# Fitting a minibinder to a strand edge and a helix

An exposed β-strand offers backbone hydrogen bonds, but almost any other strand could make them. The chemical problem on this 3-dehydroquinate dehydratase from Xanthomonadales is to pair with such a strand while also suiting the helix beside it, where greasy side chains sit close to arginines.

The target sequence is: MSILILQGRHLSSKPLQSHFLLELRGLAAAVGRNLELRPCASLRELVGSLRAARRRRSEFVLLDPGELAPHALAEPEALRQALEELPSAYIEVHDASATTLDDRLRAHAPPLATIVINGDLAMSYRIALGIALRRLSR

The 70-residue binder starts as: DKDGYDAELLRLGKDRGHLKIILFNDKDKKLSEEELDKLFDLFSDWIDNFEESKDDDLSHRTERIPLDKD

In silico complex, binder last:
């Protein structure tokens, strides 16, 4: 029973602190879910991790493309297909509206929502996790 | 009024689309667990209502979210 966080590249912003990530793990564990965090340094790694989520039967994905988002148009088919084949719901998270994925990449497999807490990536993670856990507890 | 957030809701995509929710956090203050629970519930309700709407073509709206201080 797992939730997968795909953590894209964030060279221009403050990194998420490890105690915050431990708090997220505690929130999921309190309702019997394991959080798996997978840093993705490249679009290829992001796509590979999405494909692995299908094989691992993750219950929910939190997708944080970060600075990888503008690169997605260079190889749009692989990402589009990986999202279409994802058997779980996903939520896209950002700290700025301008960095969201292009709508063309998600046309056939939209996320449950795209959450942007302006200027606060940690809050975006926290809100998205709360939504995911509420959905899973139904 | 002074304690709250503005949210921008955008319907993205054609037919099946999805809801993009942008929260403007101008106050740089920590939210309590109760305030976070209210946001989780509100966003979840917005997403549920969006999924239930059929061809309602609301492309953009803004909402004020009042959060009580305690």
């Amino acid at each position: 029973m797992s939730i997968l966080i795909l953590q894209g590249r964030h060279l221009s912003s403050k990194p998420l602190q490890s105690h915050f990530l431990l708090e997220l793990r505690g929130l999921a564990a309190a309702v019997g879910r394991n959080l798996e965090l997978r840093p993705c340094a490249s679009l290829r790694e992001l796509v590979g991790s999405l494909r692995a989520a299908r094989r691992r039967r993750s219950e929910f994905v939190l997708l944080d493309p970060g600075e990888l988002a503008p690169h997605a148009l260079a190889e749009p088919e692989a990402l589009r297909q990986a999202l279409e084949e994802l058997p779980s719901a996903y939520i896209e998270v950002h700290d700025a509206s301008a960095t969201t994925l292009d709508d063309r990449l998600r046309a056939h497999a939209p996320p449950l929502a795209t959450i942007v807490i302006n200027g606060d990536l940690a809050m975006s993670y926290r809100i998205a996790l709360g939504i995911a856990l509420r959905r899973l507890s139904r | 009024d002074k304690d709250g957030y503005d949210a921008e809701l955008l319907r993205l995509g054609k037919d099946r689309g999805h809801l993009k929710i942008i929260l403007f956090n101008d106050k740089d203050k920590k939210l309590s667990e109760e305030e976070l629970d209210k946001l989780f519930d509100l966003f979840s309700d917005w997403i549920d209502n969006f999924e239930e709407s059929k061809d309602d073509d609301l492309s953009h709206r803004t909402e004020r979210i009042p959060l009580d201080k305690d």

Nothing here is measured in a lab; the structures and the effect of every mutation are computer predictions.

At the start, binder residues 18 to 23 run along the target's 113 to 117 strand, and a binder helix lies against the target helix spanning Met123 to Arg135. Each trial makes one mutation in the parent sequence, the best design up to that point. Every residue numbered 97 or higher belongs to the target.

## The ends of the paired elements

Can the binder's helix take Asp48→Tyr? Computed binding goes down. The aspartate forms salt bridges with the target's Arg135 and Arg138, whereas tyrosine finds no lasting partner. An uncharged ring seems a poor substitute for a carboxylate between two positive groups.

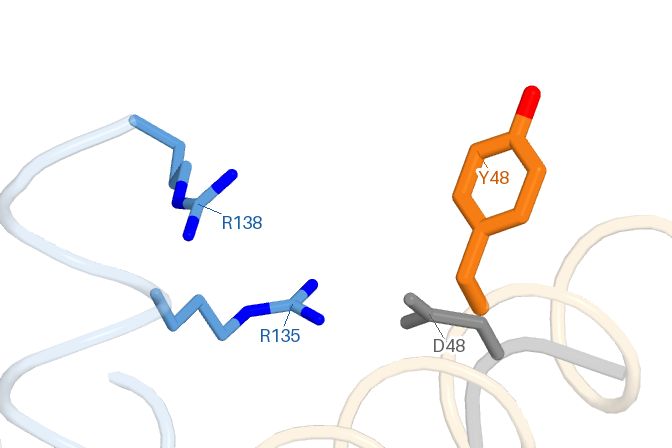
Asp48→Tyr beside Arg135 and Arg138, with the old side chain in gray, the new one in orange and target residues in blue. In every panel, a dashed line is a polar contact in that particular model; the text counts only contacts that most of the models share.

What about His18→Gln, at the start of the binder's pairing strand? Predicted affinity decreases sharply. Histidine rests against Pro110, Pro111, Ala113 and Thr114, and hydrogen-bonds to the threonine. Glutamine keeps that bond and adds one to Arg106, but leaves the prolines and alanine. Farther along, binder Leu23 loses its backbone pairing with Asn118. The ring's fit may help seat the whole strand.

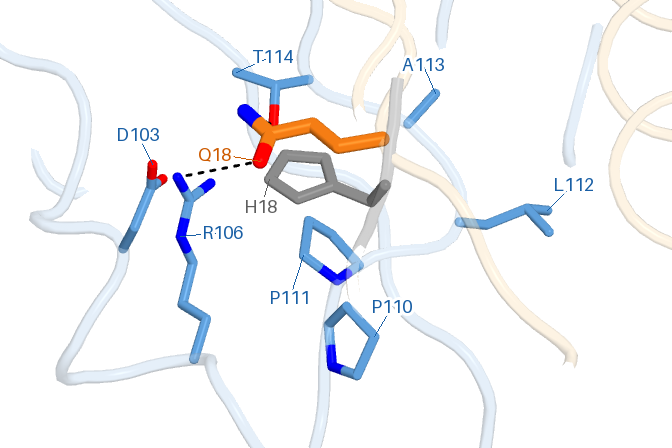
His18→Gln with nearby target residues, including Arg106, Pro110, Pro111 and Thr114.

## The middle of the helix and the strand's flanks

How does Phe40→Ile fare in the binder's helix? It is predicted to be beneficial, and joins the parent sequence. Phenylalanine lies over Arg126, Ile127 and Gly130; isoleucine trades the arginine for Ile131. A compact, branched side chain probably nests better among the target's isoleucines. Binder Lys20 also gains a hydrogen bond to the backbone of Ser97.

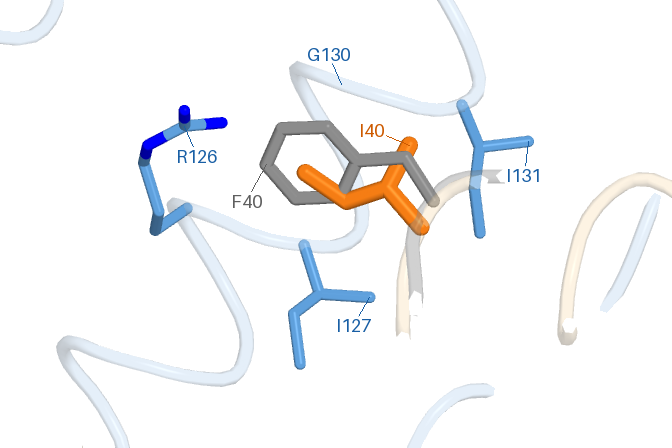
Phe40→Ile against Arg126, Ile127, Gly130 and Ile131.

What happens with Leu19→Phe, on the binder's strand? Computed binding falls. Both residues make the same backbone hydrogen bond with Thr114, so the direct contact does not explain it. The ring may disturb its neighbors, since His18 no longer packs against Thr114 and Lys20 loses its bond to the Ser97 backbone.

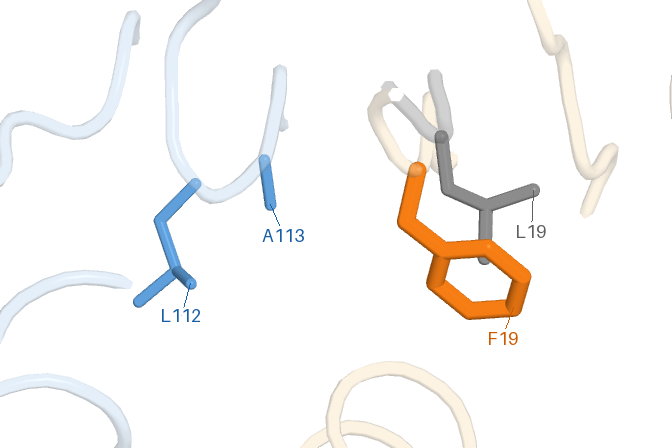
Leu19→Phe near Leu112 and Ala113.

Does Asn25→Gln matter, in the loop after that strand? The change is predicted to be neutral. Asparagine only grazes Asn118, and the longer glutamine brushes Ile117 and Asp120 as well without settling on any of them. The parent sequence keeps asparagine.

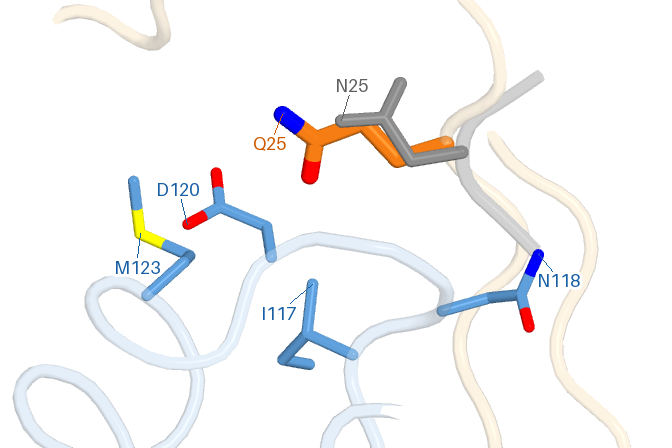
Asn25→Gln near Ile117, Asn118, Asp120 and Met123.

## Along the hydrophobic face

What does an added hydroxyl do in Phe43→Tyr? Predicted affinity decreases. Either ring, projecting from the binder's helix, contacts Ile127 and Ile131. The hydroxyl gains no hydrogen bond to the target, so a likely cost is placing a polar group in greasy surroundings.

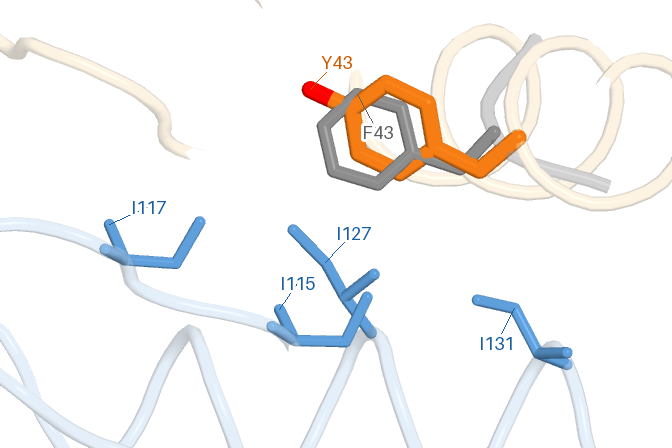
Phe43→Tyr among Ile115, Ile117, Ile127 and Ile131.

And Leu39→Lys, one helical turn earlier? This is predicted to be deleterious. Leucine leans on Ile127, while lysine holds no steady contact, and binder Leu31 also comes away from Met123. An isoleucine surface has little to offer a charged amine.

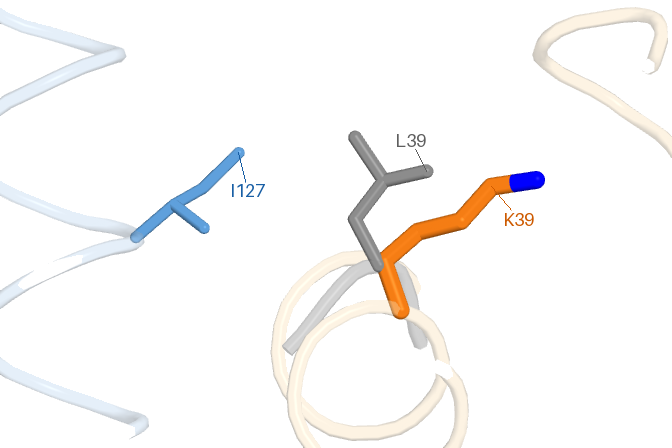
Leu39→Lys beside Ile127.

Another turn back, what comes of Leu36→Val? Computed binding goes up, and valine is carried forward alongside Ile40. Leucine touches Met123, Arg126 and Ile127, but valine reaches only the first two. Losing a contact does not itself explain the gain, though a shorter side chain might let the helices settle together more comfortably.

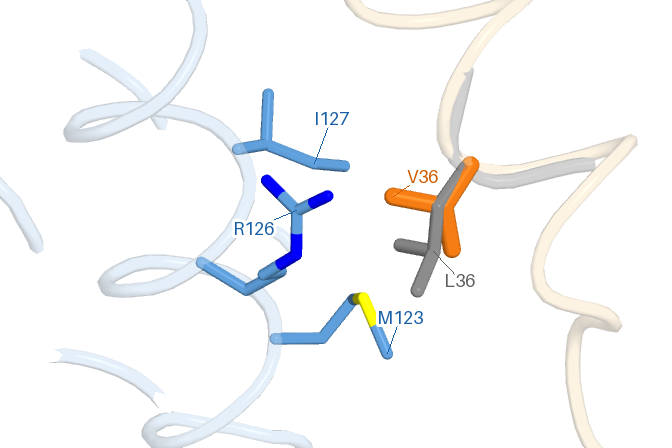
Leu36→Val against Met123, Arg126 and Ile127.

## Around the strand and out to the tail

With Val36 and Ile40 in place, how does His18→Gln behave? Predicted affinity again decreases, though less steeply. Glutamine now turns toward Asp103 and Arg106, hydrogen-bonding to both. It still touches Pro110 but gives up Pro111, Ala113 and Thr114. The new polar contacts apparently cannot replace histidine's hold on the strand.

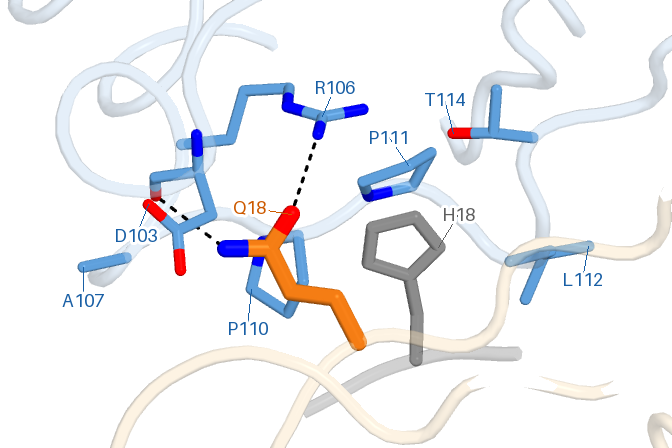
His18→Gln in the updated parent sequence, near Asp103, Arg106, Pro110 and Thr114.

At the strand's other end, what is the effect of Phe24→Ser? Computed binding goes down. The binder's phenylalanine lies against Asn118, which the small serine scarcely reaches. A broad side chain seems useful here even opposite a polar target residue.

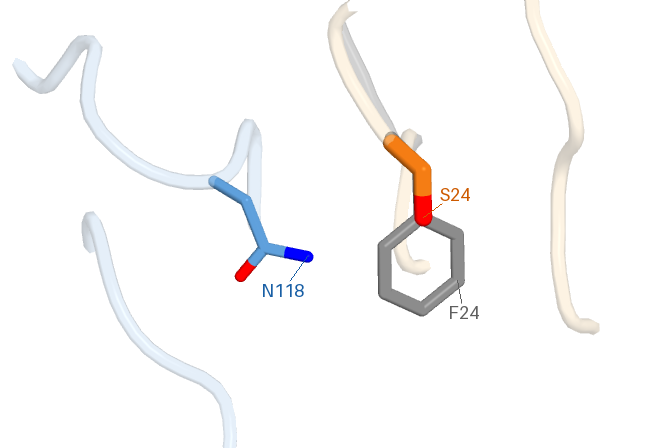
Phe24→Ser beside Asn118.

Does Leu58→Glu, in a loop toward the binder's C-terminus, make a difference? It is predicted to be strongly deleterious. Neither residue has a steady target contact, so the interface offers no direct explanation. Leucine may support the binder's own fold, which would fit with distant Lys20 losing contacts with Ser97.

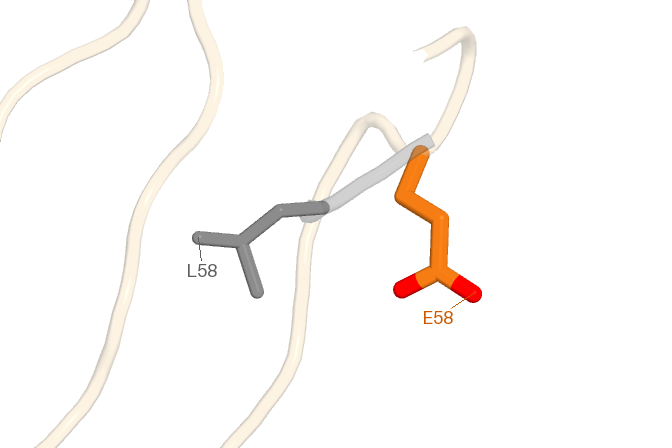
Leu58→Glu, with the old binder laid onto the new pose and no target residue close enough to draw.

Back on the binder's strand, what does His18→Met do? Predicted affinity drops. Methionine covers both prolines and reaches Arg106, but it loses Ala113 and Thr114, including the hydrogen bond. Contact with the prolines alone appears insufficient.

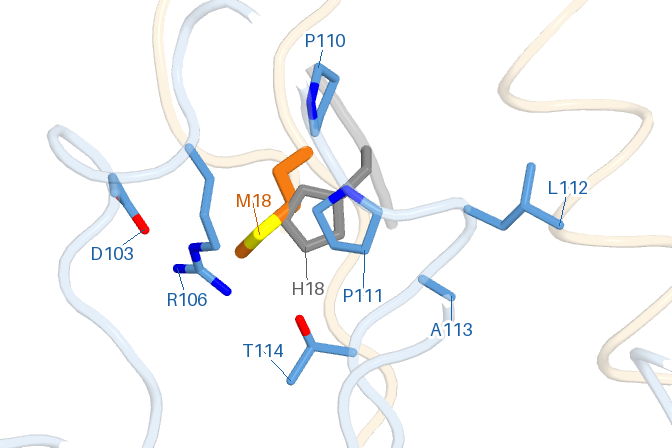
His18→Met near Arg106, Pro110, Pro111, Ala113 and Thr114.

## Facing Arg134

How does the charge reversal Asp41→Lys play out in the binder's helix? Computed binding stays about level. The salt bridge with Arg134 gives way to two positive charges in close quarters, but lysine packs against the arginine, and so does binder Ile40. That packing may offset the loss. Asp41 stays in the parent sequence.

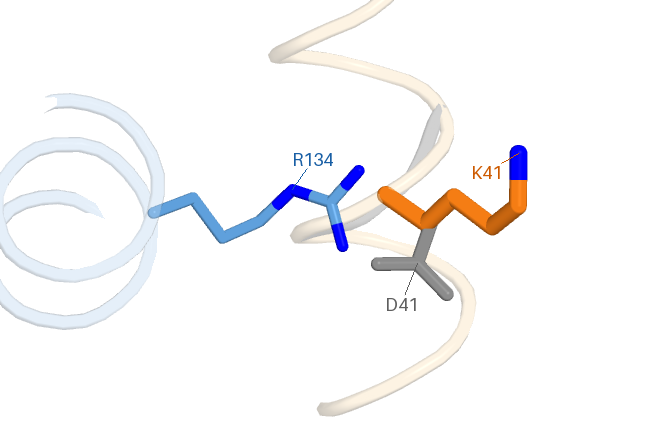
Asp41→Lys beside Arg134.

What about Asp45→Asn, a turn farther on? It is predicted to be neutral and is not kept. The amide loses aspartate's salt bridge to Arg134, and Ile40 again moves into contact with the arginine. Since binder Asp41 and Asp45 share this partner, either one may be dispensable while the other remains.

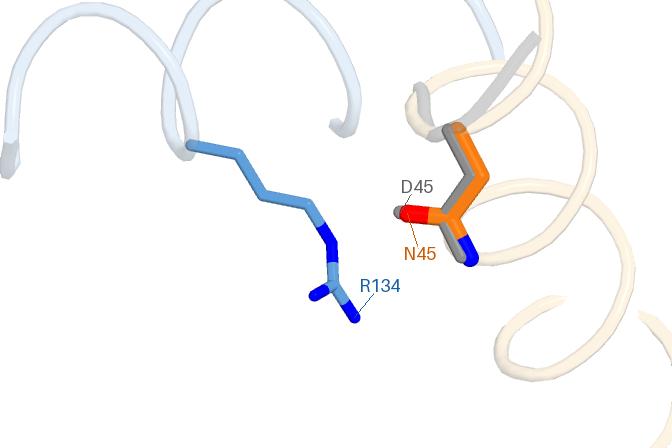
Asp45→Asn beside Arg134.

## The paired strand and the helix's far end

How does the binder's strand respond to Ile22→Tyr? Computed binding goes down. Both side chains contact Ser97 and Val116, but with tyrosine present, binder Lys20 stops packing against Ser97 and Thr100. It instead forms a salt bridge with Asp103, close to the like charge of Arg106. The bulky ring probably crowds the lysine out of a better position.

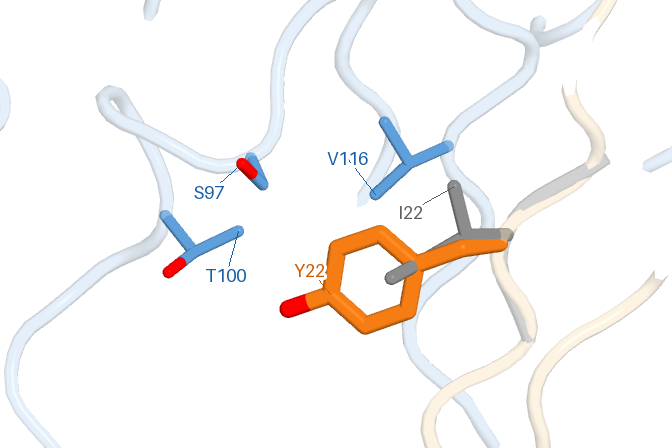
Ile22→Tyr near Ser97, Thr100 and Val116.

What follows from His18→Leu? Predicted affinity decreases sharply. Leucine touches only Asp103 and Pro110, with no hydrogen bond to Thr114, and binder Lys20 and Ile22 both lose packing against Ser97. Like glutamine and methionine, it misses Ala113, suggesting that this spot suits a flat ring that can also hydrogen-bond.

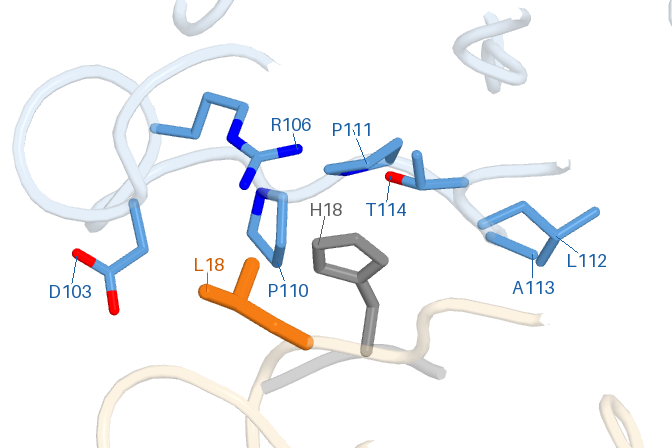
His18→Leu near Asp103, Pro110, Pro111, Ala113 and Thr114.

Can the binder's strand accommodate Leu23→Lys? The mutation is predicted to be highly deleterious. Leucine pairs through its backbone with Val116 and Asn118 while its side chain rests on Ile117. Lysine keeps the Val116 pairing and the Ile117 contact, but no longer bonds backbone to backbone with Asn118. Putting a charge against a hydrophobic residue is the likely penalty.

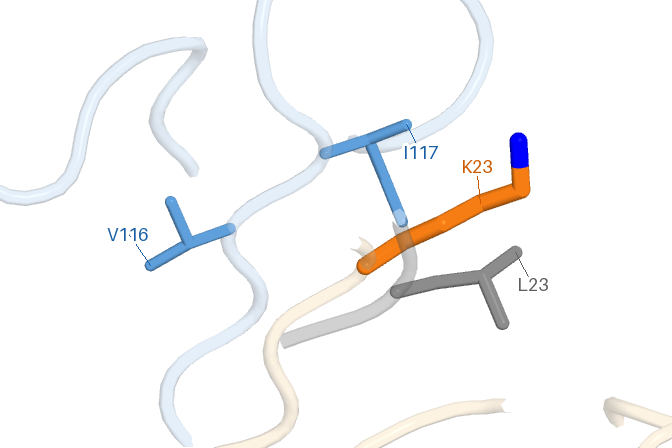
Leu23→Lys against Val116 and Ile117.

What does shortening an acid do in Glu51→Asp, at the far end of the binder's helix? Computed binding is essentially unchanged, and the parent sequence keeps glutamate. Aspartate falls short of glutamate's salt bridge with Arg135. The loss may be cheap because binder Asp48 also pairs with that arginine.

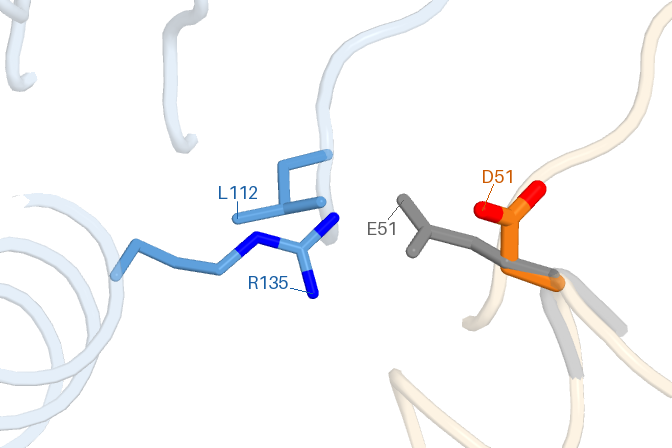
Glu51→Asp near Leu112 and Arg135.

## What the target asks of a binder

The best design carries Phe40→Ile and Leu36→Val. Its predicted binding is far better than the starting design's, and its interface is modelled with confidence.

Its sequence is: DKDGYDAELLRLGKDRGHLKIILFNDKDKKLSEEEVDKLIDLFSDWIDNFEESKDDDLSHRTERIPLDKD

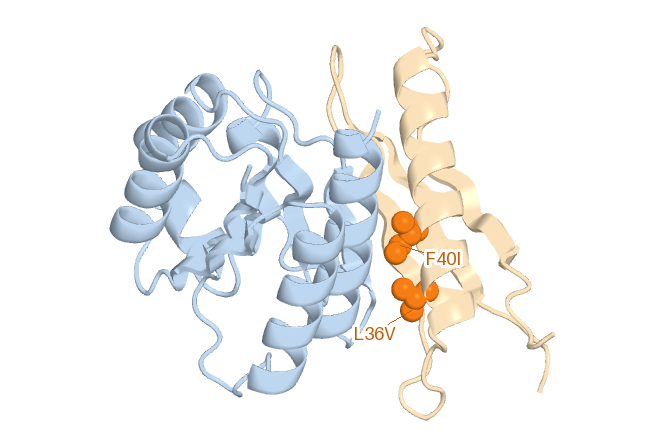
The final complex, with the target in pale blue, the binder in pale orange and the side chains that differ from the start as orange spheres.

The predictions favor a binder strand whose residues 19, 21 and 23 pair with the backbone of Thr114, Val116 and Asn118. Histidine is preferred at 18, between the target's prolines and Thr114. Leucine suits 23 and a large side chain suits 24, while aromatic replacements at 19 and 22 are best avoided.

On the binder's helix, the predictions favor compact, branched side chains at 36 and 40, with Leu39 and Phe43 completing the cover over Met123, Ile127 and Ile131. A charge at 39 or a hydroxyl at 43 lowers computed binding, as does a charge at strand position 23.

Among the acids, Asp48, which bridges Arg135 and Arg138, is the one to keep, whereas the salt bridges from positions 41, 45 and 51 can each be given up singly with little predicted effect. Away from the interface, the predictions favor leaving Leu58 in place.